Engineer: What is the target?

Analyst: A cupredoxin domain-containing protein from a Myxococcales bacterium, possibly just one domain of it. The site consists mostly of loops and a short helix.

Engineer: The target sequence is: MKHAYAAALGIAAFFSLNCGSGDDGTPAANPAPAASSSSGGAAAAAATVTASGASFSPAEVRIKAGETVRWTFTGGSHNVVSGTSCAPDGKFTSGATKSSGTFDKTFDAAGTYEYYCDPHCGMGMKGKVIVE

The starting binder, a nanobody numbered sequentially, is: EVQLVESGGGTVQPGGSLRLSCEVSGTGVNIIYMGWDRQAPGKQRELVATILSGGRIYYADSVKGRFAISRDKDKNTVYLEMNNLKPEDTAVYYCDVFSLSLVTGEYQDSWGQGTQVTVSS

Here is the predicted structure of the unmutated complex.
């Protein structure tokens, strides 16, 4: 059984930046209202990051204090571990690897939060959340 | 295109050992990582071990110290040596390869049919 990904990593990332002008009904998916319902009905995440293959997309997101980032897992098995240089700093983790589903984290304090995928950090699977 | 040939599964008693192997072939690809997943009945597939092209290895917490992953670079073969096997290790084990096609530029996640490992007395 095979899964092929387009190398087009601009799946949603390339156009999401301009969605700032349409903040709610934003174009993330523009799609069926039957949204991925894995969340418990809370307000929509301020930013969404896809974990797939060997990367987080987008690799950098900016949010305000009190806002939530959602990671969506597609393609391969990944996790989200806070830390730099592939070393955990203990601030947050999604735990064991996932091949599907989501992980939500709300950031209450301003700062820069680097993170990585534990199995794949050695090939550069890293990201950051900038909270202002 | 990547092709996978798995072997080495079977039935063993608790405390026993097995060695799984996966021979990976294909031209025009860059292998990014190779590894082993498993799926027990009624559970989601979980990553067991991964070895990156640069040699870095990851193990799931549940198998650390008991399982060892290795790679024969000359043959693109990945092995999983499983020692001190427990009933909870019973699952179908899948070889998993993530690659980049140099022809199409597309990433591919490839995996085999799986091999059954059963740990029971």
């Amino acid at each position: 059984m095979k899964h092929a990904y387009a190398a087009a990593l601009g799946i949603a990332a390339f156009f999401s930046l301009n969605c700032g002008s349409g903040d709610d009904g934003t174009p993330a998916a523009n799609p069926a209202p039957a949204a991925s319902s894995s969340s418990g009905g809370a307000a929509a995440a301020a930013a969404t990051v896809t974990a797939s293959g060997a990367s987080f997309s987008p690799a950098e997101v900016r949010i305000k204090a009190g806002e939530t980032v959602r990671w969506t897992f597609t393609g391969g098995s990944h996790n989200v571990v806070s830390g730099t240089s592939c070393a955990p700093d203990g601030k947050f983790t999604s735990g064991a690897t996932k091949s599907s589903g989501t992980f939500d984290k709300t950031f209450d304090a301003a700062g820069t939060y680097e993170y990585y995928c534990d199995p794949h950090c050695g090939m550069g699977m890293k990201g950051k959340v900038i909270v202002e | 295109e990547v092709q996978l040939v798995e072997s080495g599964g079977g039935t063993v008693q608790p405390g026993g050992s097995l060695r799984l192997s996966c021979e990976v072939s294909g031209t025009g690809v860059n292998i990014i990582y190779m590894g082993w997943d498993r799926q027990a009945p009624g559970k989601q597939r979980e990553l067991v071990a991964t070895i990156l092209s640069g040699g870095r290895i990851y193990y799931a917490d549940s198998v650390k110290g008991r399982f060892a992953i290795s790679r024969d670079k000359d043959k693109n073969t990945v092995y999983l040596e499983m020692n001190n096997l427990k009933p909870e290790d019973t699952a179908v084990y899948y070889c998993d390869v993530f690659s980049l096609s140099l022809v199409t530029g597309e990433y591919q996640d490839s995996w085999g049919q799986g091999t059954q490992v059963t740990v029971s007395s």

Analyst: All structures and changes in binding here are computed, not measured. Each mutant is compared with the template, the best design so far.

Engineer: Take Y33S/G105Q. The binder's Tyr33, in CDR1, hydrogen-bonds to the target's Gly53 backbone and rests against His120 and Met123. Gly105, in CDR3, has no steady contact. True or false: predicted binding changes very little.

Analyst: False; it deteriorates sharply, and no reliable pose emerges. Losing the ring is a plausible cause, but this pair cannot separate the mutations.

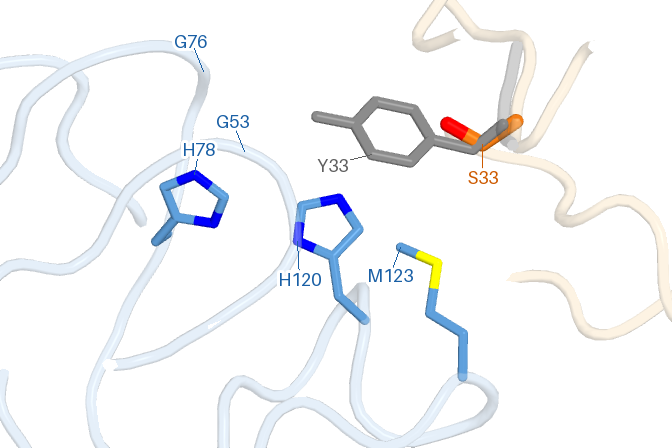
Y33S near the target's Gly53, His120 and Met123, with the old side chain gray, the new one orange and target residues blue. Only one of the repeated predictions is pictured each time, with dashes for its possible hydrogen bonds; a bond that most other predictions lack is treated as absent in the text.

Engineer: In I32Y/Y58M, CDR1's Ile32 touches the target's Met123, and CDR2's Tyr58 lies against Asp118 and Pro119 in its helix. Is the prediction stronger binder, weaker binder or no change?

Analyst: Much weaker, with no trustworthy placement. Added bulk at 32 or the missing ring at 58 could be responsible.

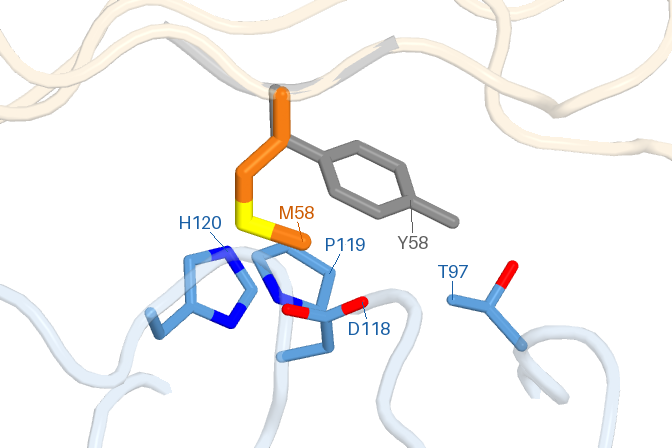
Y58M beside the target's Thr97, Asp118, Pro119 and His120.

Engineer: Would Y58V alone, changing that same helix contact, improve our hit?

Analyst: No, it is a large predicted setback, and the pose becomes uncertain. Aromatic rings stack well on proline, and short, branched valine probably cannot cover Pro119 that way.

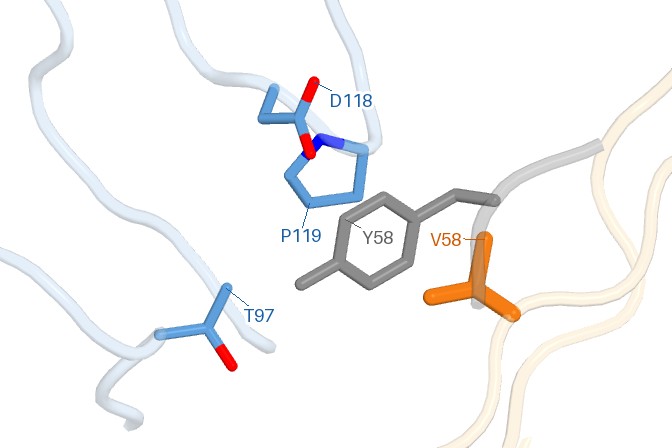
Y58V with the target's Thr97, Asp118 and Pro119.

Engineer: Does Y58A, leaving just a methyl there, enhance binding?

Analyst: No, predicted binding falls steeply, again without a dependable pose. That suggests valine's branching is not the whole problem: the helix seems to need tyrosine's broad surface.

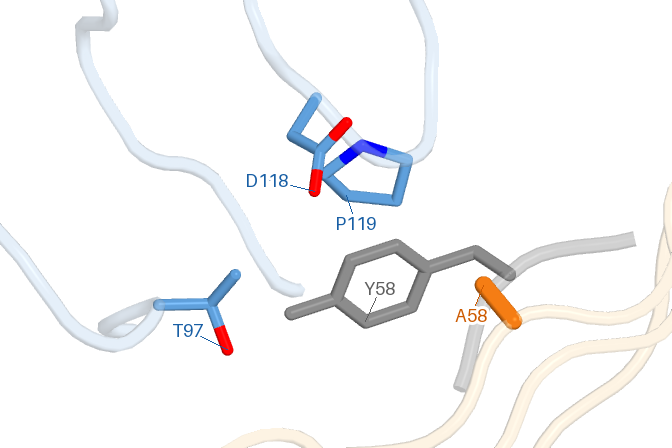
Y58A with the target's Thr97, Asp118 and Pro119.

Engineer: Y33S by itself replaces the ring that meets Gly53, His120 and Met123. True or false: binding is expected to stay about the same.

Analyst: False; it gets far worse, with no convincing complex, so G105Q is not needed for the earlier loss. Serine keeps a hydroxyl but presumably lacks tyrosine's reach and packing surface.

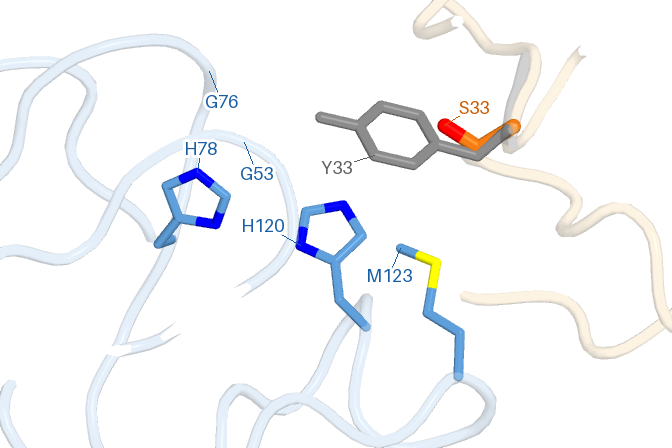
Y33S near the target's Gly53, His120 and Met123.

Engineer: Consider L52Y/F98K/E106P. CDR2's Leu52 sits against the target's Gly122 and Met123. In CDR3, Phe98 covers Gly53 and Ala54, while Glu106 grazes Ala6 and Ala7. Stronger, weaker or unchanged?

Analyst: Far weaker in the prediction, with no settled pose. Crowding at 52, a charge on a nonpolar patch at 98 or a stiffened loop could each contribute.

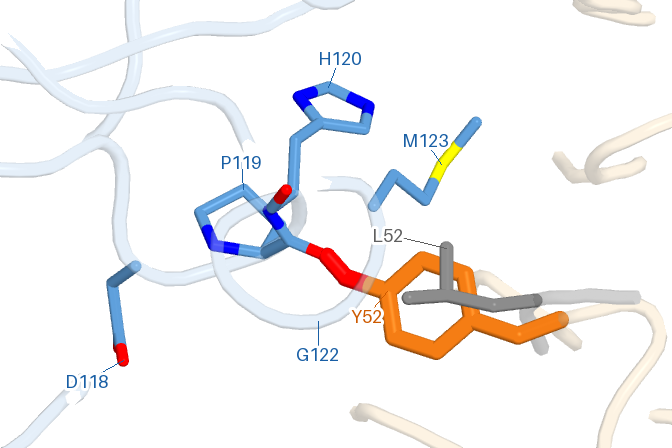
L52Y beside the target's Pro119, His120, Gly122 and Met123.

Engineer: L52F/Y58M alters the CDR2 contacts with Gly122 and Met123, and with Asp118 and Pro119. Would it be a better hit?

Analyst: No, a major computed setback that leaves the placement unresolved. Losing Tyr58 may be enough, so this says little about Phe52.

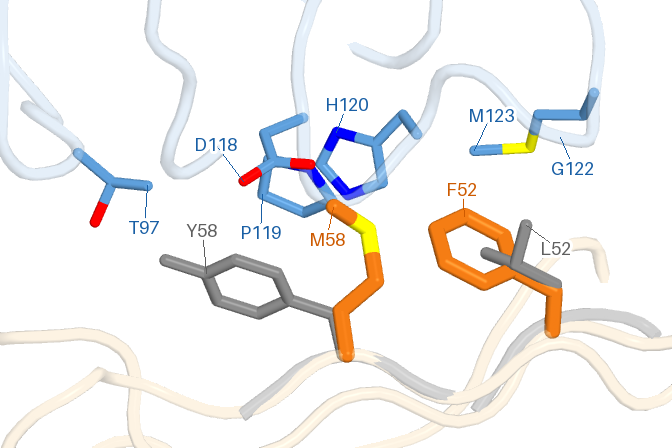
L52F/Y58M with the target's Asp118, Pro119, Gly122 and Met123.

Engineer: In G54S/F98Y, the binder's Gly54, in CDR2, has no steady contact, and Phe98 lies on the target's Gly53 and Ala54. Does this enhance binding?

Analyst: Yes, predicted binding improves, and this becomes the template. Ser54 makes no steady contact either, and Tyr98 touches Gly53. The pose shifts: framework Asp37 gains a hydrogen bond to the target's Ser77, and Tyr33 packs against Gly53 instead of Met123. The binder's Leu47 leaves Ser77, and its Asp109 leaves Tyr5. The repositioning may explain the gain, but neither mutation can be credited alone.

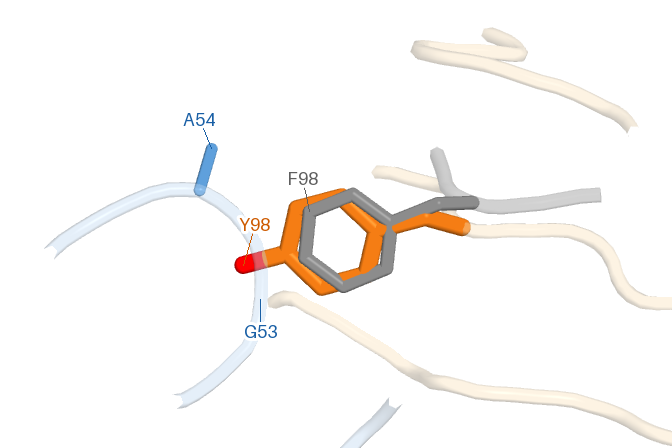
F98Y beside the target's Gly53 and Ala54.

Engineer: Y33F removes the hydroxyl from a residue that now hydrogen-bonds to Gly53 and touches Gly53 and His120. True or false: the predicted effect is minimal.

Analyst: False; binding deteriorates. Phe33 meets His120 and Met123, but the Gly53 bond is gone. The binder shifts, also losing the Asp37 bond to Ser77 and Leu47's backbone bond to the target's Thr97. In this template, the hydroxyl seems to hold the pose.

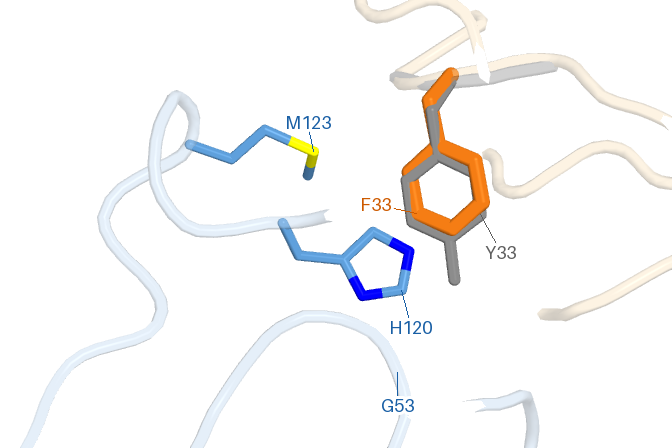
Y33F with the target's Gly53, His120 and Met123.

Engineer: Which bin takes Y33I, at that same contact with Gly53 and His120: stronger, weaker or no change?

Analyst: Much weaker, as modelled, with no credible pose. Phenylalanine at least keeps the binder seated, so a flat ring probably matters beyond being hydrophobic.

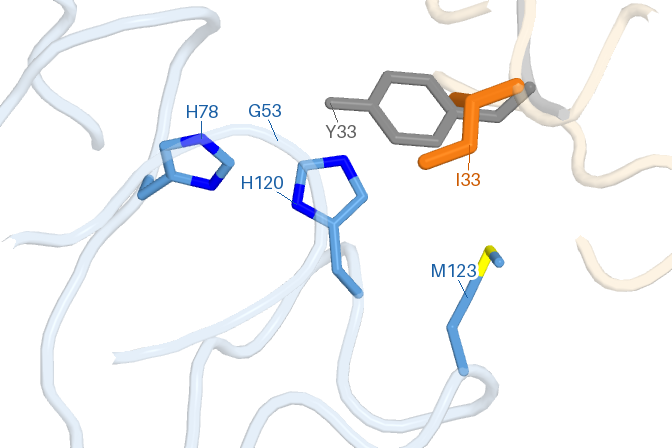
Y33I near the target's Gly53, His120 and Met123.

Engineer: L52F/S54K changes Leu52, against Gly122 and Met123, and the binder's Ser54, which has no steady partner. Would swapping it in help?

Analyst: No, it is a severe predicted setback, without a reliable placement. Every mutant with a ring at 52 fares badly, hinting at limited room, but each carries other mutations.

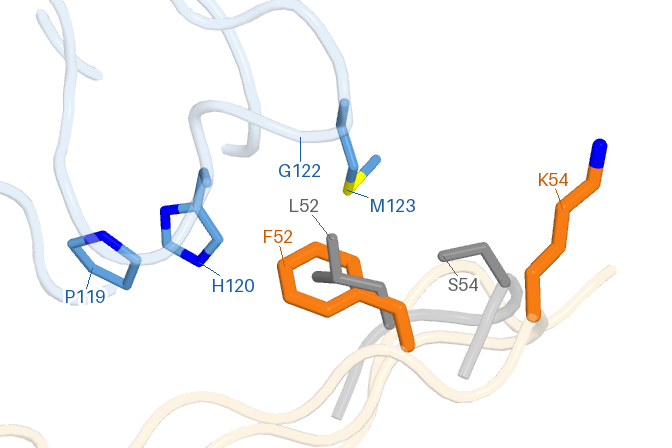
L52F/S54K near the target's His120, Gly122 and Met123.

Engineer: CDR3's Asp109 now touches the target's Gly75. Does D109Q enhance binding?

Analyst: Yes, the prediction improves, and this is the new template. Gln109 contacts both Gly75 and Gly76. A longer, neutral side chain may lie more comfortably along this glycine loop, which offers no positive charge for aspartate.

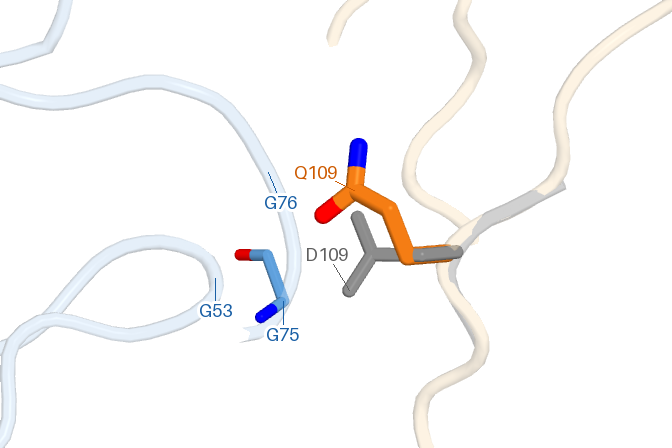
D109Q with the target's Gly53, Gly75 and Gly76.

Engineer: In R56E/Y98H/Y107H, CDR2's Arg56 brushes the target's Cys86 and Gly122. Tyr98 rests on Gly53 and Ala54, and CDR3's Tyr107 has no steady contact. True or false: little changes in computed binding.

Analyst: False; it deteriorates greatly, with no clear pose. Glu56 might repel the target's Asp118, or the smaller, more polar His98 might pack poorly. The three mutations cannot be disentangled.

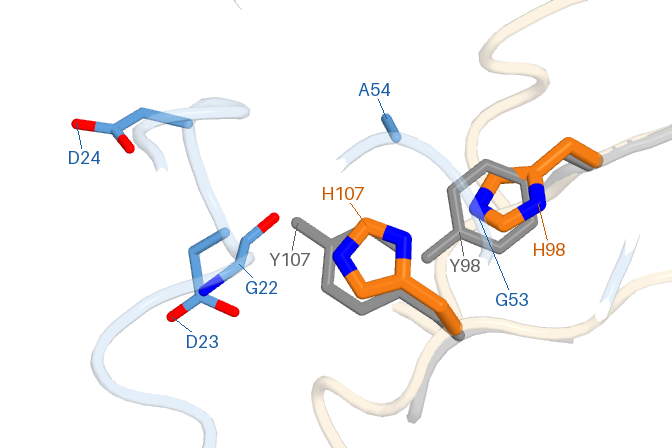
Y98H/Y107H with the target's Gly22, Asp23, Asp24, Gly53 and Ala54.

Engineer: Y33F/Y98F removes hydroxyls from Tyr33, bonded to Gly53 and touching His120, and Tyr98, on Gly53 and Ala54. Stronger, weaker or unchanged?

Analyst: Far weaker, by prediction. Phe98 keeps both contacts, and Phe33 meets His120 and Met123 without the Gly53 bond. The pose moves, and Leu47 regains Ser77, but the Asp37 bond to Ser77 and Leu47's bond to Thr97 disappear. As with Y33F alone, the lost hydrogen bonds probably outweigh the new packing.

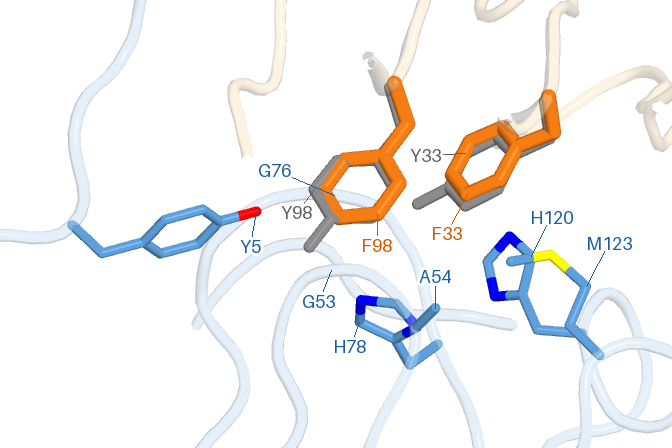
Y33F/Y98F with the target's Gly53, Ala54, His120 and Met123.

Engineer: I32W/Y58T changes Ile32, now only skimming Met123, and Tyr58, on Asp118 and Pro119. Would that improve our hit?

Analyst: No, a large predicted setback, with no dependable complex. Threonine resembles valine in shape, so position 58 could explain it whatever tryptophan does.

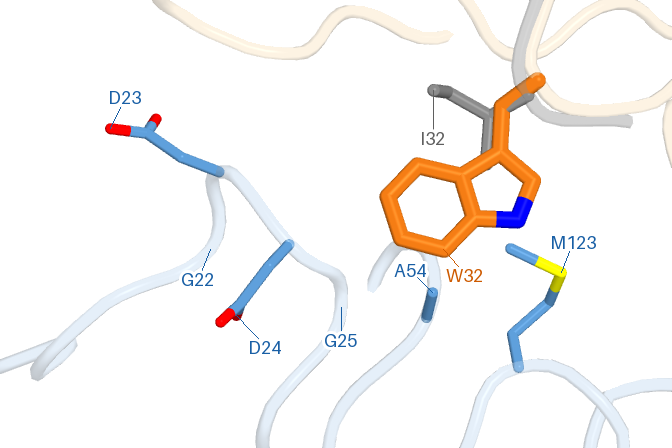
I32W with the target's Asp23, Asp24, Ala54 and Met123.

Engineer: I32P/Y33F/Y98F changes Ile32, with its faint Met123 contact, Tyr33, on Gly53 and His120, and Tyr98, on Gly53 and Ala54. Does it enhance binding?

Analyst: Yes, predicted binding improves greatly, making this the template. Pro32 has no steady contact. Phe33 meets His120 and Met123, and Phe98 now spans both of those plus Gly53 and Ala54. In the shifted pose, framework Gln44 packs against the target's Lys98 and hydrogen-bonds to the backbone of Ser99 and Ser100. The Asp37 bond to Ser77 goes, as do Leu52's contact with Met123 and Gln109's with Gly75.

Only I32P separates this from Y33F/Y98F, so proline makes the difference in this background. It may restrict CDR1's backbone so that the two rings settle together against the target.

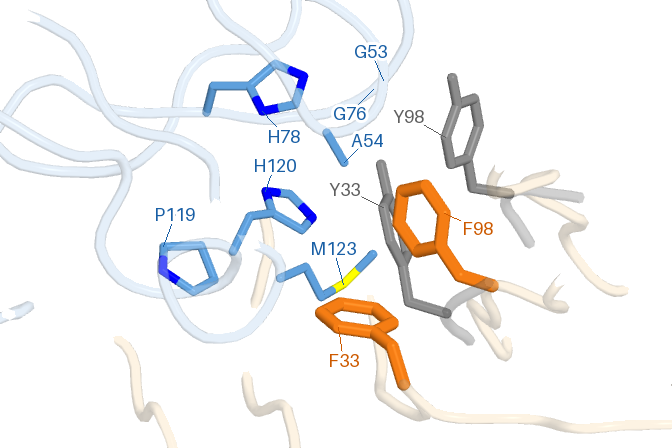
Y33F/Y98F with the target's Gly53, Ala54, His120 and Met123.

Engineer: Take F33Y/Y58L/Y107K. Phe33 contacts His120 and Met123, Tyr58 contacts Asp118 and Pro119, and Tyr107 now touches Met123. True or false: predicted binding hardly moves.

Analyst: False; it drops sharply, with no trustworthy pose. Losing the rings at 58 and 107 could account for that, so the restored hydroxyl at 33 cannot be judged.

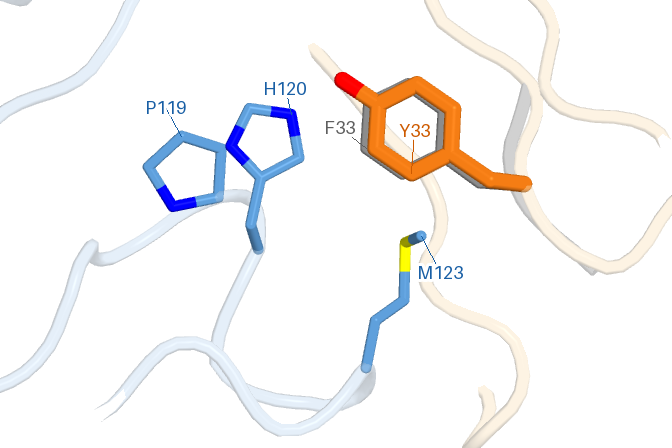
F33Y beside the target's Pro119, His120 and Met123.

Engineer: F33V changes only the residue against His120 and Met123. Stronger, weaker or no change?

Analyst: Much weaker in the prediction. Val33 keeps Met123 but loses His120, probably for lack of reach. Elsewhere, Gln44 loses its packing on Lys98, and the binder's Arg45 and Arg56 lose hydrogen bonds to the target's Ser77 and Asp118, respectively. The ring appears to steady the wider interface.

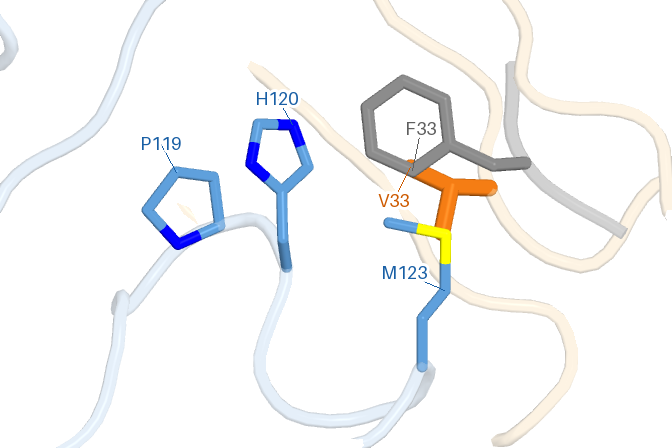
F33V beside the target's Pro119, His120 and Met123.

Engineer: Which design is best overall?

Analyst: The one carrying I32P/Y33F/G54S/D109Q, with position 98 back to phenylalanine. It is predicted to bind far better than the start, with a confidently modelled interface.

Its sequence is: EVQLVESGGGTVQPGGSLRLSCEVSGTGVNIPFMGWDRQAPGKQRELVATILSSGRIYYADSVKGRFAISRDKDKNTVYLEMNNLKPEDTAVYYCDVFSLSLVTGEYQQSWGQGTQVTVSS

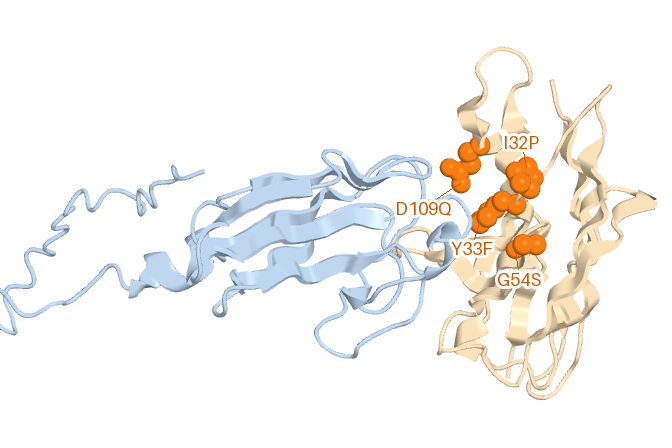
The final complex, with the target pale blue, the binder pale orange and side chains that differ from the start as orange spheres.

Engineer: What does this target want from a binder?

Analyst: The predictions favor aromatic rings on and around its short helix: Tyr58 against Asp118 and Pro119, and Phe33 and Phe98 against His120 and Met123, with Phe98 also covering Gly53 and Ala54. That phenylalanine pair is favored with Pro32; with Ile32, the tyrosines do better. Neutral glutamine is preferred to aspartate at 109, at least in the earlier pose.

Around this core, Leu52 touches Gly122, Tyr107 touches Met123, and Arg56 forms a salt bridge with Asp118. The framework contributes too: Gln44, Arg45 and Leu47 hydrogen-bond to the target's loops at Ser77, Thr97, Ser99 and Ser100, and Trp111 rests on Gly76.

The predictions argue most clearly against small or aliphatic side chains at 33 and 58. Rings at 52, and lysine or histidine at 98, also look unfavorable, though that evidence comes only from combined mutations.